# Reading a Helical Interface: Mutations Against a GNAT Acetyltransferase

## The chemical problem

The target is a GNAT family acetyltransferase from Actinomycetes; enzymes of this family transfer an acetyl group from acetyl-CoA to an acceptor molecule. The sequence shown may be one domain of a longer protein.

Target sequence: MESVTLATGSADADELAAVAAQTFPLACPPSTPAEDIASFIDAHLSAGRFADYLADPRRAIITAAHDGRIIGYAMLIRDAAGNTAELSKIYVLPDHHGTGASTALMDRALATAESWGVRCVWLGVNQANQRAQRFYAKSGFNVNGTRTFQVGTRLENDYLMVRELG

The site mixes two kinds of surface. One is greasy and partly aromatic: Phe24, Leu26, Ala27, Phe40, Ile90, Tyr91, Phe135, Phe149 and Val151 of the target. The other is charged: Asp36, Glu156 and Asp158 are acidic, while Lys89, Arg131 and Arg154 are basic. Loops and strands between them expose backbone groups that can hydrogen-bond. A binder therefore has to cover the greasy surface, place its charges opposite the right partners and satisfy polar groups along the way.

The starting binder is a small protein of three helices.

Starting design: NDDEFKAIRFEQQREFVVFQVGRFFREAEKNGGATRAEVERMLKFLLDSREFARRMFAPDGDDDDDDEFEVFDYDAIEREVRAAVR

Predicted starting complex, target first:
Amino acid sequence: MESVTLATGSADADELAAVAAQTFPLACPPSTPAEDIASFIDAHLSAGRFADYLADPRRAIITAAHDGRIIGYAMLIRDAAGNTAELSKIYVLPDHHGTGASTALMDRALATAESWGVRCVWLGVNQANQRAQRFYAKSGFNVNGTRTFQVGTRLENDYLMVRELG
Amino acid sequence: NDDEFKAIRFEQQREFVVFQVGRFFREAEKNGGATRAEVERMLKFLLDSREFARRMFAPDGDDDDDDEFEVFDYDAIEREVRAAVR
């Protein structure tokens, strides 16, 4: 744990993209065609996308580093109209899971949201993802409703979980 | 067992399935339907994704009931995919 260094808003977009491209395939079935993985990476995890996120004044990217290399990140998005922020991503390389990096990223994200003066942080989480729900509950989030998301032509539901700040 | 790793990978896998399914239906709408080959490829992807999610992310030994672990209503998605053939 003590070997992890946290930073906010100062990451290199190319390094973030390289970490994302290295790790995203691990979330995919081994049979997944490489071109489909590449399409997702190009659409969502490119250096250009991370550069846009880093430049967006409503977003903050928190990074965790070990030995000078990014091993995980979290992203917050504050609501321009309200007193809330979304925790939209939290993510750690598999070689560094179990090291407390996710907890460290979460703690820094919550502190960042608190420094913004928001009253709560919220997130959506799949109803079947009990492990994530337990992790968020340990961090003070509670289920506070549902929200819909679209899968193809269908609407399905996530839980909306909220952490009050104070 | 690394619950944090599995929790994070679960959400990434879910996002990827949403992306792939969304792309399939956008292309089918654009082209007046999907080819048989495109339908079969998407059905295989859904099957592989369903099996991967069950193997990797289903709860171990904490479940007091026999409910099957499912990330999406895969049966409903598969029906819509089959219906997109032109």

Its first helix does most of the work. The binder's Phe16 and Phe19 fill the area around the target's Phe24 and Phe40, Glu15 pairs with Lys89, Arg14 with Asp158, and Arg23 with Asp36. The second helix places Phe52 against the loop at Cys28 to Pro30, and the third sits near Val151 and Arg154.

Everything below is computed: both the structures and the binding outcomes come from models of the target and binder together, and nothing has been measured in the laboratory. Each mutant is compared with the best design so far.

## Asp2Ser + Ile8Phe

The mutant combines Asp2Ser, in the loop before the first helix, with Ile8Phe, on that helix. It is predicted to stabilize the complex, and both mutations are carried forward.

Residue 2 has no steady contact with the target before or after the change. At position 8, the isoleucine touches only the target's Tyr91, whereas the phenylalanine reaches Ile90, Tyr91, His97, Ser102 and Phe135. A larger, aromatic side chain probably suits this greasy pocket better. Still, the two mutations arrive together, so the gain cannot be assigned firmly to either.

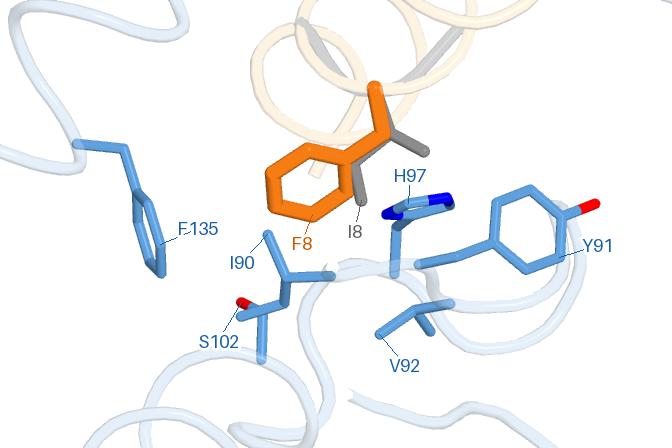
Close-up of Ile8Phe, with the old side chain in gray, the new one in orange and the target's Ile90, Tyr91, Val92, His97, Ser102 and Phe135 in blue. These views use one predicted model apiece and draw its polar contacts as dashes; a bond that most other predictions lack is treated as absent in the text.

## Phe5Tyr

Phe5Tyr adds a hydroxyl group to an aromatic ring near the start of the first helix. The mutant is predicted to be about as stable in complex as the best design so far, which stays in place.

Phe5 lies against the target's Pro94 and His97, and Tyr5 keeps both contacts. The model also shows a hydrogen bond to His97, but it comes from the binder's backbone at this position, not from the new hydroxyl. The ring seems to do the useful work in either residue, which would explain why so little changes.

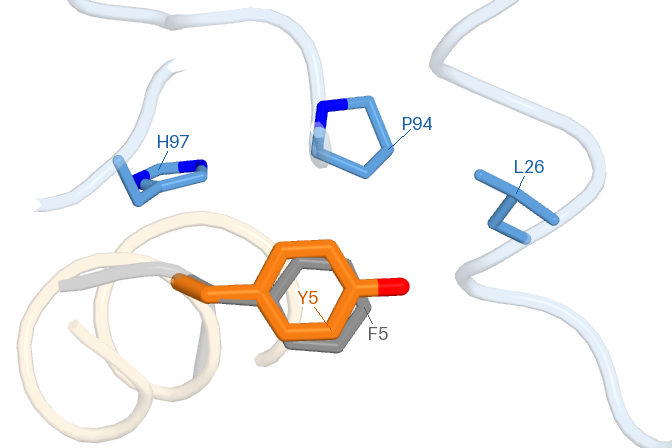
Close-up of Phe5Tyr beside the target's Leu26, Pro94 and His97.

## Asn1Ser + Phe5Tyr

Here Phe5Tyr appears again, now joined by Asn1Ser at the very start of the chain. No real shift in the stability of the complex is predicted, and neither mutation is kept.

Asn1 rests against the target's His97; the smaller Ser1 only grazes His97 and Gly98. Tyr5 again holds Pro94 and His97, this time without the backbone hydrogen bond. That bond comes and goes between two mutants with similar outcomes, so it is weak evidence for anything. The contact made by residue 1 likewise appears to matter little.

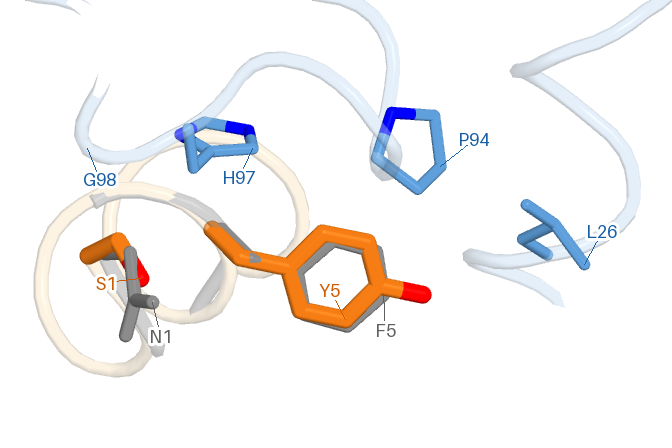
Close-up of Asn1Ser and Phe5Tyr with the target's Leu26, Pro94, His97 and Gly98.

## Ala58Ser

Ala58Ser places a small polar side chain in the loop after the second helix. The complex is predicted to be neither stabilized nor destabilized to any clear extent, so alanine remains.

Residue 58 meets the target through its backbone, which hydrogen-bonds to Arg131, and that bond is present in both versions. Since the side chain takes no part in it, a modest change there has little to disturb.

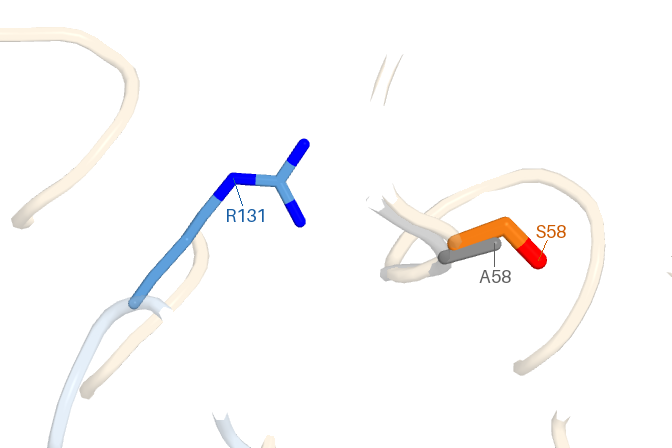
Close-up of Ala58Ser near the target's Arg131.

## Ile77Leu

Ile77Leu exchanges two greasy side chains of the same size on the third helix. The mutant is predicted to hold the complex about as well as before, and the best design so far is unchanged.

Both residues lie against the target's Val151. Elsewhere in the model, the binder's Arg23 loses its hydrogen bond to Ser39, with no visible penalty. The likely reading is that Val151 needs a greasy partner here but is not particular about its branching.

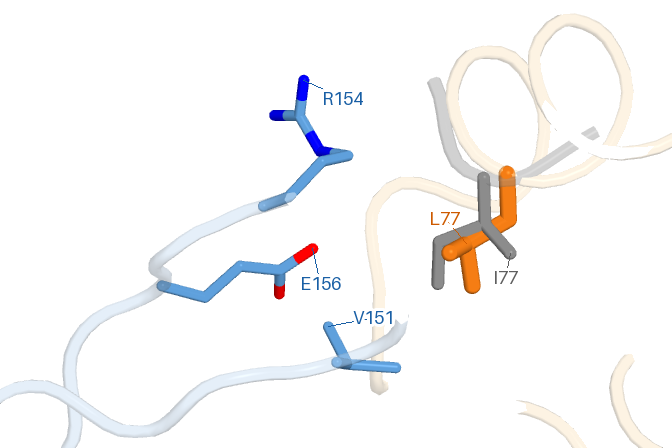
Close-up of Ile77Leu with the target's Val151, Arg154 and Glu156.

## Ala76Val

Ala76Val enlarges the neighboring residue on the third helix. This mutant is predicted to destabilize the complex strongly, and alanine stays.

Ala76 sits against the target's Arg154. For the valine version the model settles on no reliable placement of the binder, so there are no new contacts to compare. One plausible reason is size: valine is bulkier than alanine, and the space beside Arg154 may not admit it. The model does not show this directly.

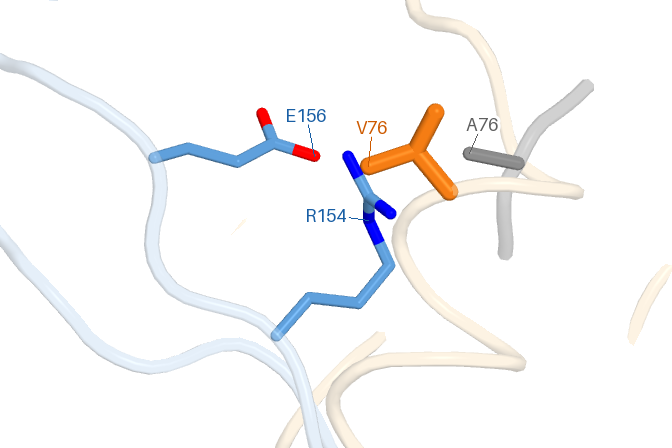
Close-up of Ala76Val, laid onto the earlier design's pose, with the target's Arg154 and Glu156.

## Glu4Tyr

Glu4Tyr replaces an acidic side chain on the first helix with a large aromatic one. The predicted stability of the complex barely moves, and the glutamate is retained.

Glu4 makes a hydrogen bond to the target's Ser102. Tyr4 gives that up and lies against Phe135 instead. An aromatic contact may be making up for the lost polar one, an exchange that leaves the total much the same.

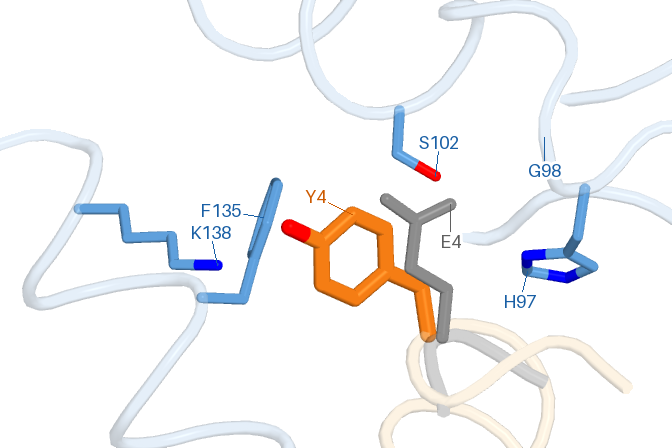
Close-up of Glu4Tyr with the target's His97, Gly98, Ser102, Phe135 and Lys138.

## Arg23Leu

Arg23Leu removes a positive charge toward the end of the first helix. The mutant is predicted to destabilize the complex, and the arginine stays.

Arg23 forms a salt bridge with the target's Asp36 and a hydrogen bond to Ser39. Leu23 has no steady contact at all. Nearby, the binder's Gln20 loses its hydrogen bond to Asp36, Val18 loses Val151 and Phe25 loses Thr153. An uncharged, greasy leucine cannot pair with an aspartate, which probably contributes to the loss, though the wider changes may contribute too.

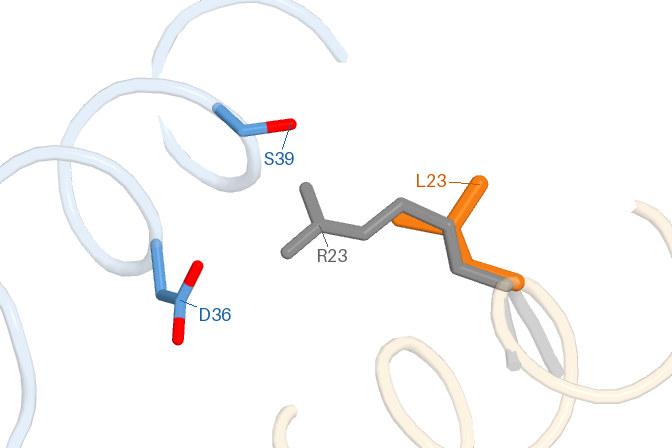
Close-up of Arg23Leu with the target's Asp36 and Ser39.

## Lys6Gln

Lys6Gln takes away a positive charge that sits near the target's own positive Arg131. The complex is predicted to be about as stable as before, and lysine remains in the best design so far.

Gln6 still lies against Arg131, now without the like charge. At the same time, Arg23 of the binder loses both its salt bridge with Asp36 and its hydrogen bond to Ser39 in this model. Relief in one place may be offset by loss in the other. The result also adds a caution to the previous mutant: losing the contacts of Arg23 does not always bring a predicted penalty.

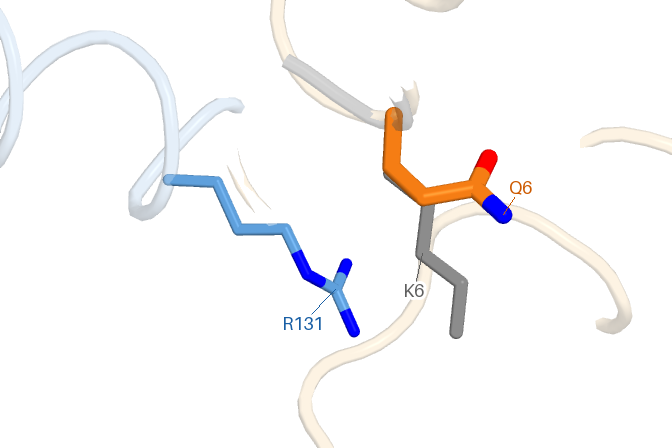
Close-up of Lys6Gln beside the target's Arg131.

## Gly22His

Gly22His gives a side chain to a position on the first helix that has none. It is predicted to have little effect on the stability of the complex, and glycine is kept.

Gly22 has no steady contact with the target. His22 hydrogen-bonds to the backbone of Gln150 and Gly152 and lies against Gln150 and Val151. Around it, Arg14 gains Phe149 and Glu80 gains a hydrogen bond to the backbone of Thr153, while Val18 loses Val151 and Phe25 loses Thr153. The gains look larger than the losses, so the contacts alone do not explain the flat outcome.

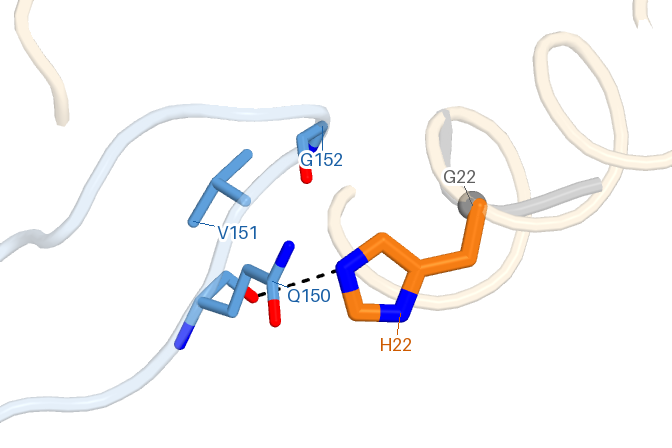
Close-up of Gly22His with the target's Gln150, Val151 and Gly152.

## Gln12Glu + Asp48Asn

This mutant pairs Gln12Glu on the first helix with Asp48Asn on the second. It is predicted to destabilize the complex strongly, and neither mutation is adopted.

Gln12 lies against the target's Tyr91, and Asp48 hydrogen-bonds to Ser31. Once both are changed, the model finds no dependable way to seat the binder, so the new contacts are unknown. Each mutation alters charge, one adding a negative charge and the other removing one, and either could be at fault. Nothing here separates them.

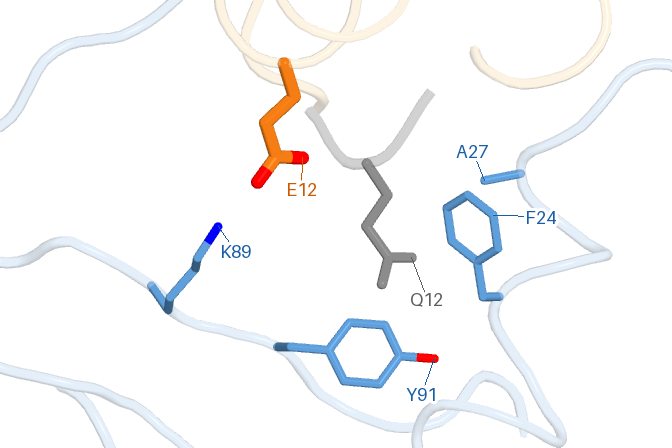
Close-up of Gln12Glu, laid onto the earlier design's pose, with the target's Phe24, Ala27, Lys89 and Tyr91.

## Asn1Tyr + Glu4Thr

Asn1Tyr and Glu4Thr alter two residues near the start of the binder. Together they are predicted to leave the complex much as stable as it was, and both are set aside.

Tyr1 makes only a slight contact with the target's Pro94, in place of Asn1's contact with His97. Thr4 trades the hydrogen bond to Ser102 for one to His97 and also touches Phe135. Threonine is both polar and partly greasy, which may let it replace one modest set of contacts with another.

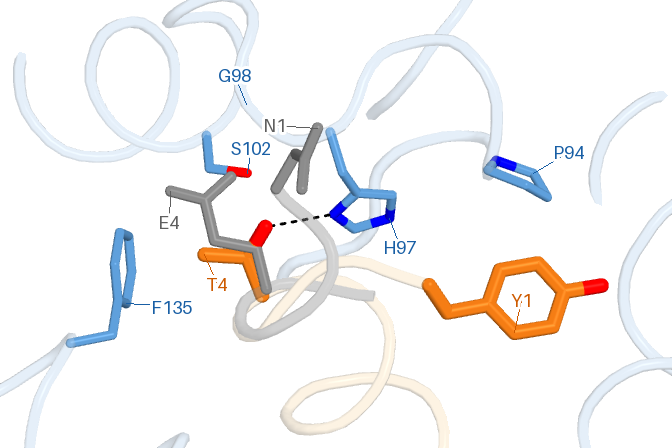
Close-up of Asn1Tyr and Glu4Thr with the target's Pro94, His97, Gly98, Ser102 and Phe135.

## Phe52Trp

Phe52Trp enlarges an aromatic residue on the second helix. No clear change in the stability of the complex is predicted, so phenylalanine stays.

Phe52 covers the target's Ala27, Cys28, Pro29 and Pro30. Trp52 covers the same residues and adds a hydrogen bond to the backbone of Ala27. Phenylalanine may already fill most of what this surface offers, leaving the larger ring little to add.

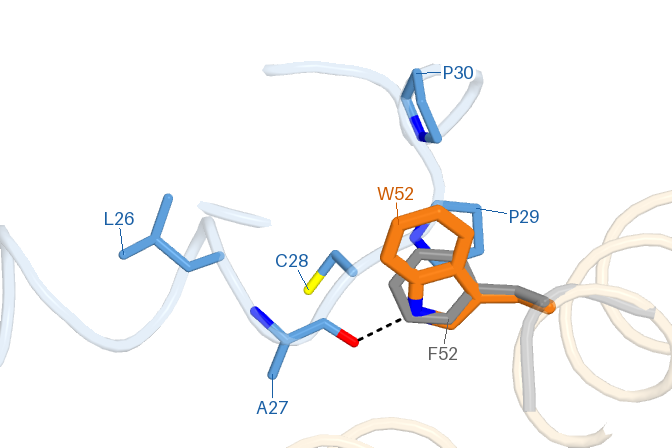
Close-up of Phe52Trp with the target's Leu26, Ala27, Cys28, Pro29 and Pro30.

## Arg14Ser + Phe25His

Arg14Ser and Phe25His each shorten or soften a contact on the first helix. The pair is predicted to be roughly neutral for the complex, and the best design so far keeps its arginine and phenylalanine.

Ser14 loses the salt bridge with the target's Asp158 and merely brushes Asn126. His25 holds on to Gly152 but not Thr153, and Val18 loses Val151. These are nearly all losses, and the contacts do not explain why the prediction shows no cost.

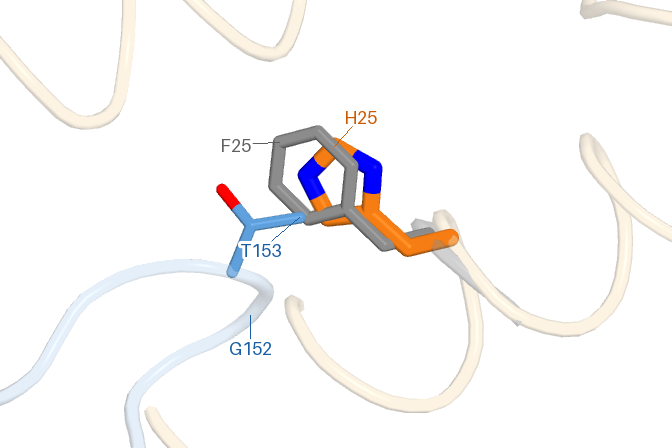
Close-up of Phe25His with the target's Gly152 and Thr153.

## Val18Ile

Val18Ile lengthens a greasy side chain in the middle of the first helix. The mutant is predicted to match the best design so far in stability, and valine is retained.

Val18 touches the target's Phe149 and Val151; Ile18 keeps Phe149 but loses Val151. The extra bulk brings no new contact, and the side chain remains greasy, which is perhaps why the outcome hardly moves.

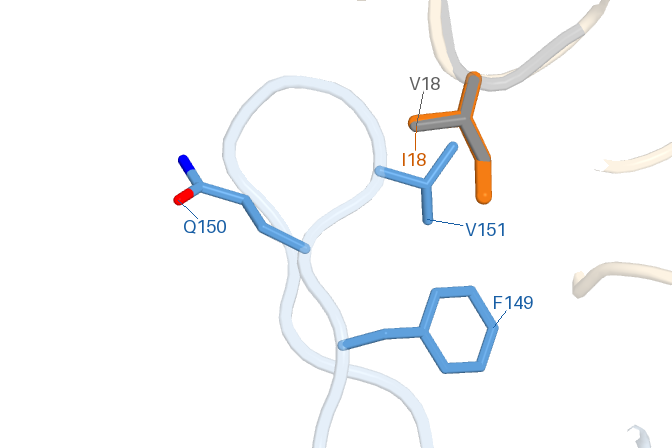
Close-up of Val18Ile with the target's Phe149, Gln150 and Val151.

## Gln13His

Gln13His exchanges a polar side chain on the first helix for a ring that is both polar and aromatic. It is predicted to stabilize the complex, and the histidine is carried forward.

Gln13 only lies against the target's Ala27. His13 keeps that contact, adds a hydrogen bond to the backbone of Ala27 and reaches Pro29. Elsewhere, Arg14 gains Phe149 and the binder's Phe45 gains Pro29. Histidine can hydrogen-bond and offer a flat ring at once, which likely suits a spot with both an exposed backbone group and a proline. As a single mutation, it can be credited with the gain.

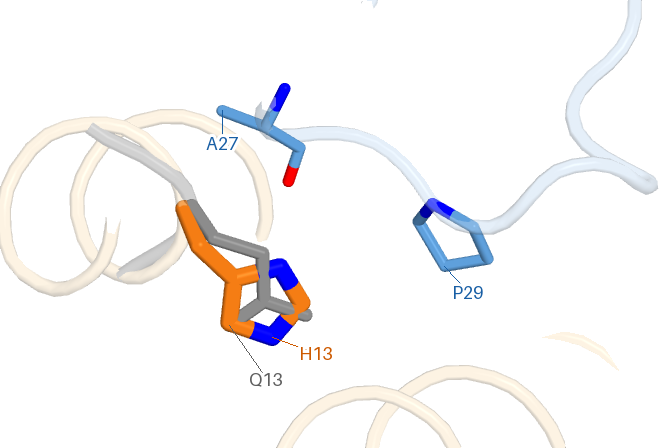
Close-up of Gln13His with the target's Ala27 and Pro29.

## Arg9Glu + Arg23Met

This mutant replaces two arginines of the first helix, through Arg9Glu and Arg23Met. The complex is predicted to be about equally stable, and both arginines stay.

Arg9 hydrogen-bonds to the backbone of the target's Leu26 and lies against Leu26 and Ala27. Glu9 bonds instead to the backbone of Ala27 and to Tyr91. Met23 loses the salt bridge with Asp36 and only skims Ser39. Phe5 gains Leu26 and Gln12 gains Phe24, while Gln20 loses Asp36 and Phe45 loses Pro29. New contacts around residue 9 may compensate for those lost near residue 23, but the paired mutations do not let this be tested.

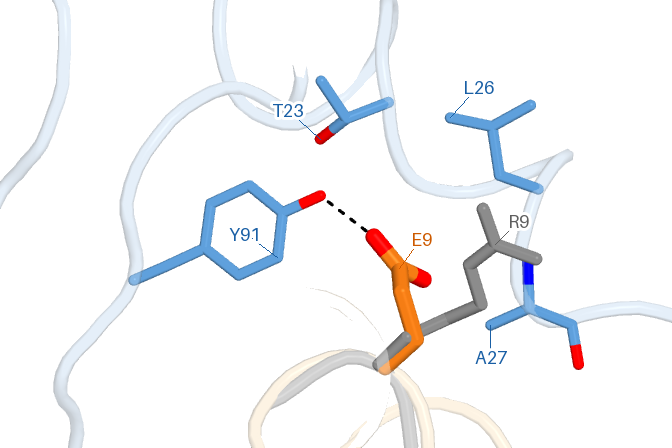
Close-up of Arg9Glu with the target's Thr23, Leu26, Ala27 and Tyr91.

## The best design overall

The best design is the Gln13His mutant, which also carries Asp2Ser and Ile8Phe. Relative to the starting design, it is predicted to stabilize the complex strongly.

Final design: NSDEFKAFRFEQHREFVVFQVGRFFREAEKNGGATRAEVERMLKFLLDSREFARRMFAPDGDDDDDDEFEVFDYDAIEREVRAAVR

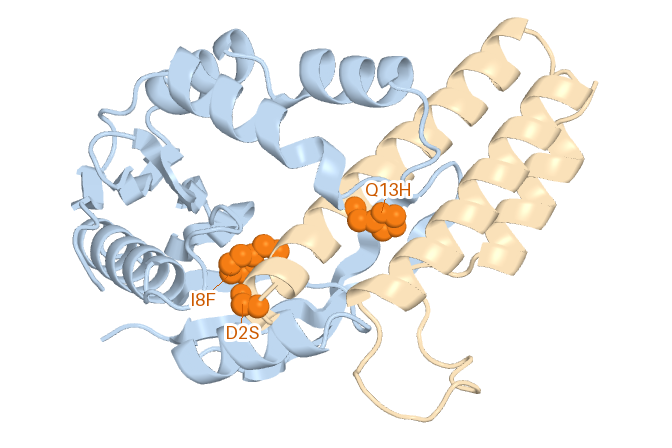
The whole final complex, with the target in pale blue, the binder in pale orange and the side chains that differ from the start as orange spheres.

## What this target wants from a binder

The predictions favor a first helix that carries most of the interface. At position 8, facing Ile90, Tyr91 and Phe135 of the target, they favor a large aromatic side chain, with the reservation that Ile8Phe was only seen alongside Asp2Ser. At position 13, near Ala27 and Pro29, they favor histidine, which combines a hydrogen bond with ring contact; this is the best isolated lesson.

Other positions look more forgiving. An aromatic residue at 5 and at 52 serves in either form tried, and a greasy one at 18 and at 77 does too. Position 4 accepts acidic, aromatic or small polar side chains. At 58 the backbone makes the contact, so alanine and serine are equivalent.

Position 23, opposite Asp36, calls for care. Leucine is predicted to be harmful there, yet methionine is tolerated when Arg9Glu comes with it. Arginine is the safer choice, not a proven requirement.

Two things are best avoided. Position 76, beside Arg154, should stay small, since valine is predicted to be very costly. Gln12Glu and Asp48Asn should not be combined; until they are tested apart, keeping both original residues is the cautious course.

Finally, a longer list of contacts is no guarantee. Gly22His gains several and Arg14Ser + Phe25His loses several, yet neither clearly changes the predicted stability.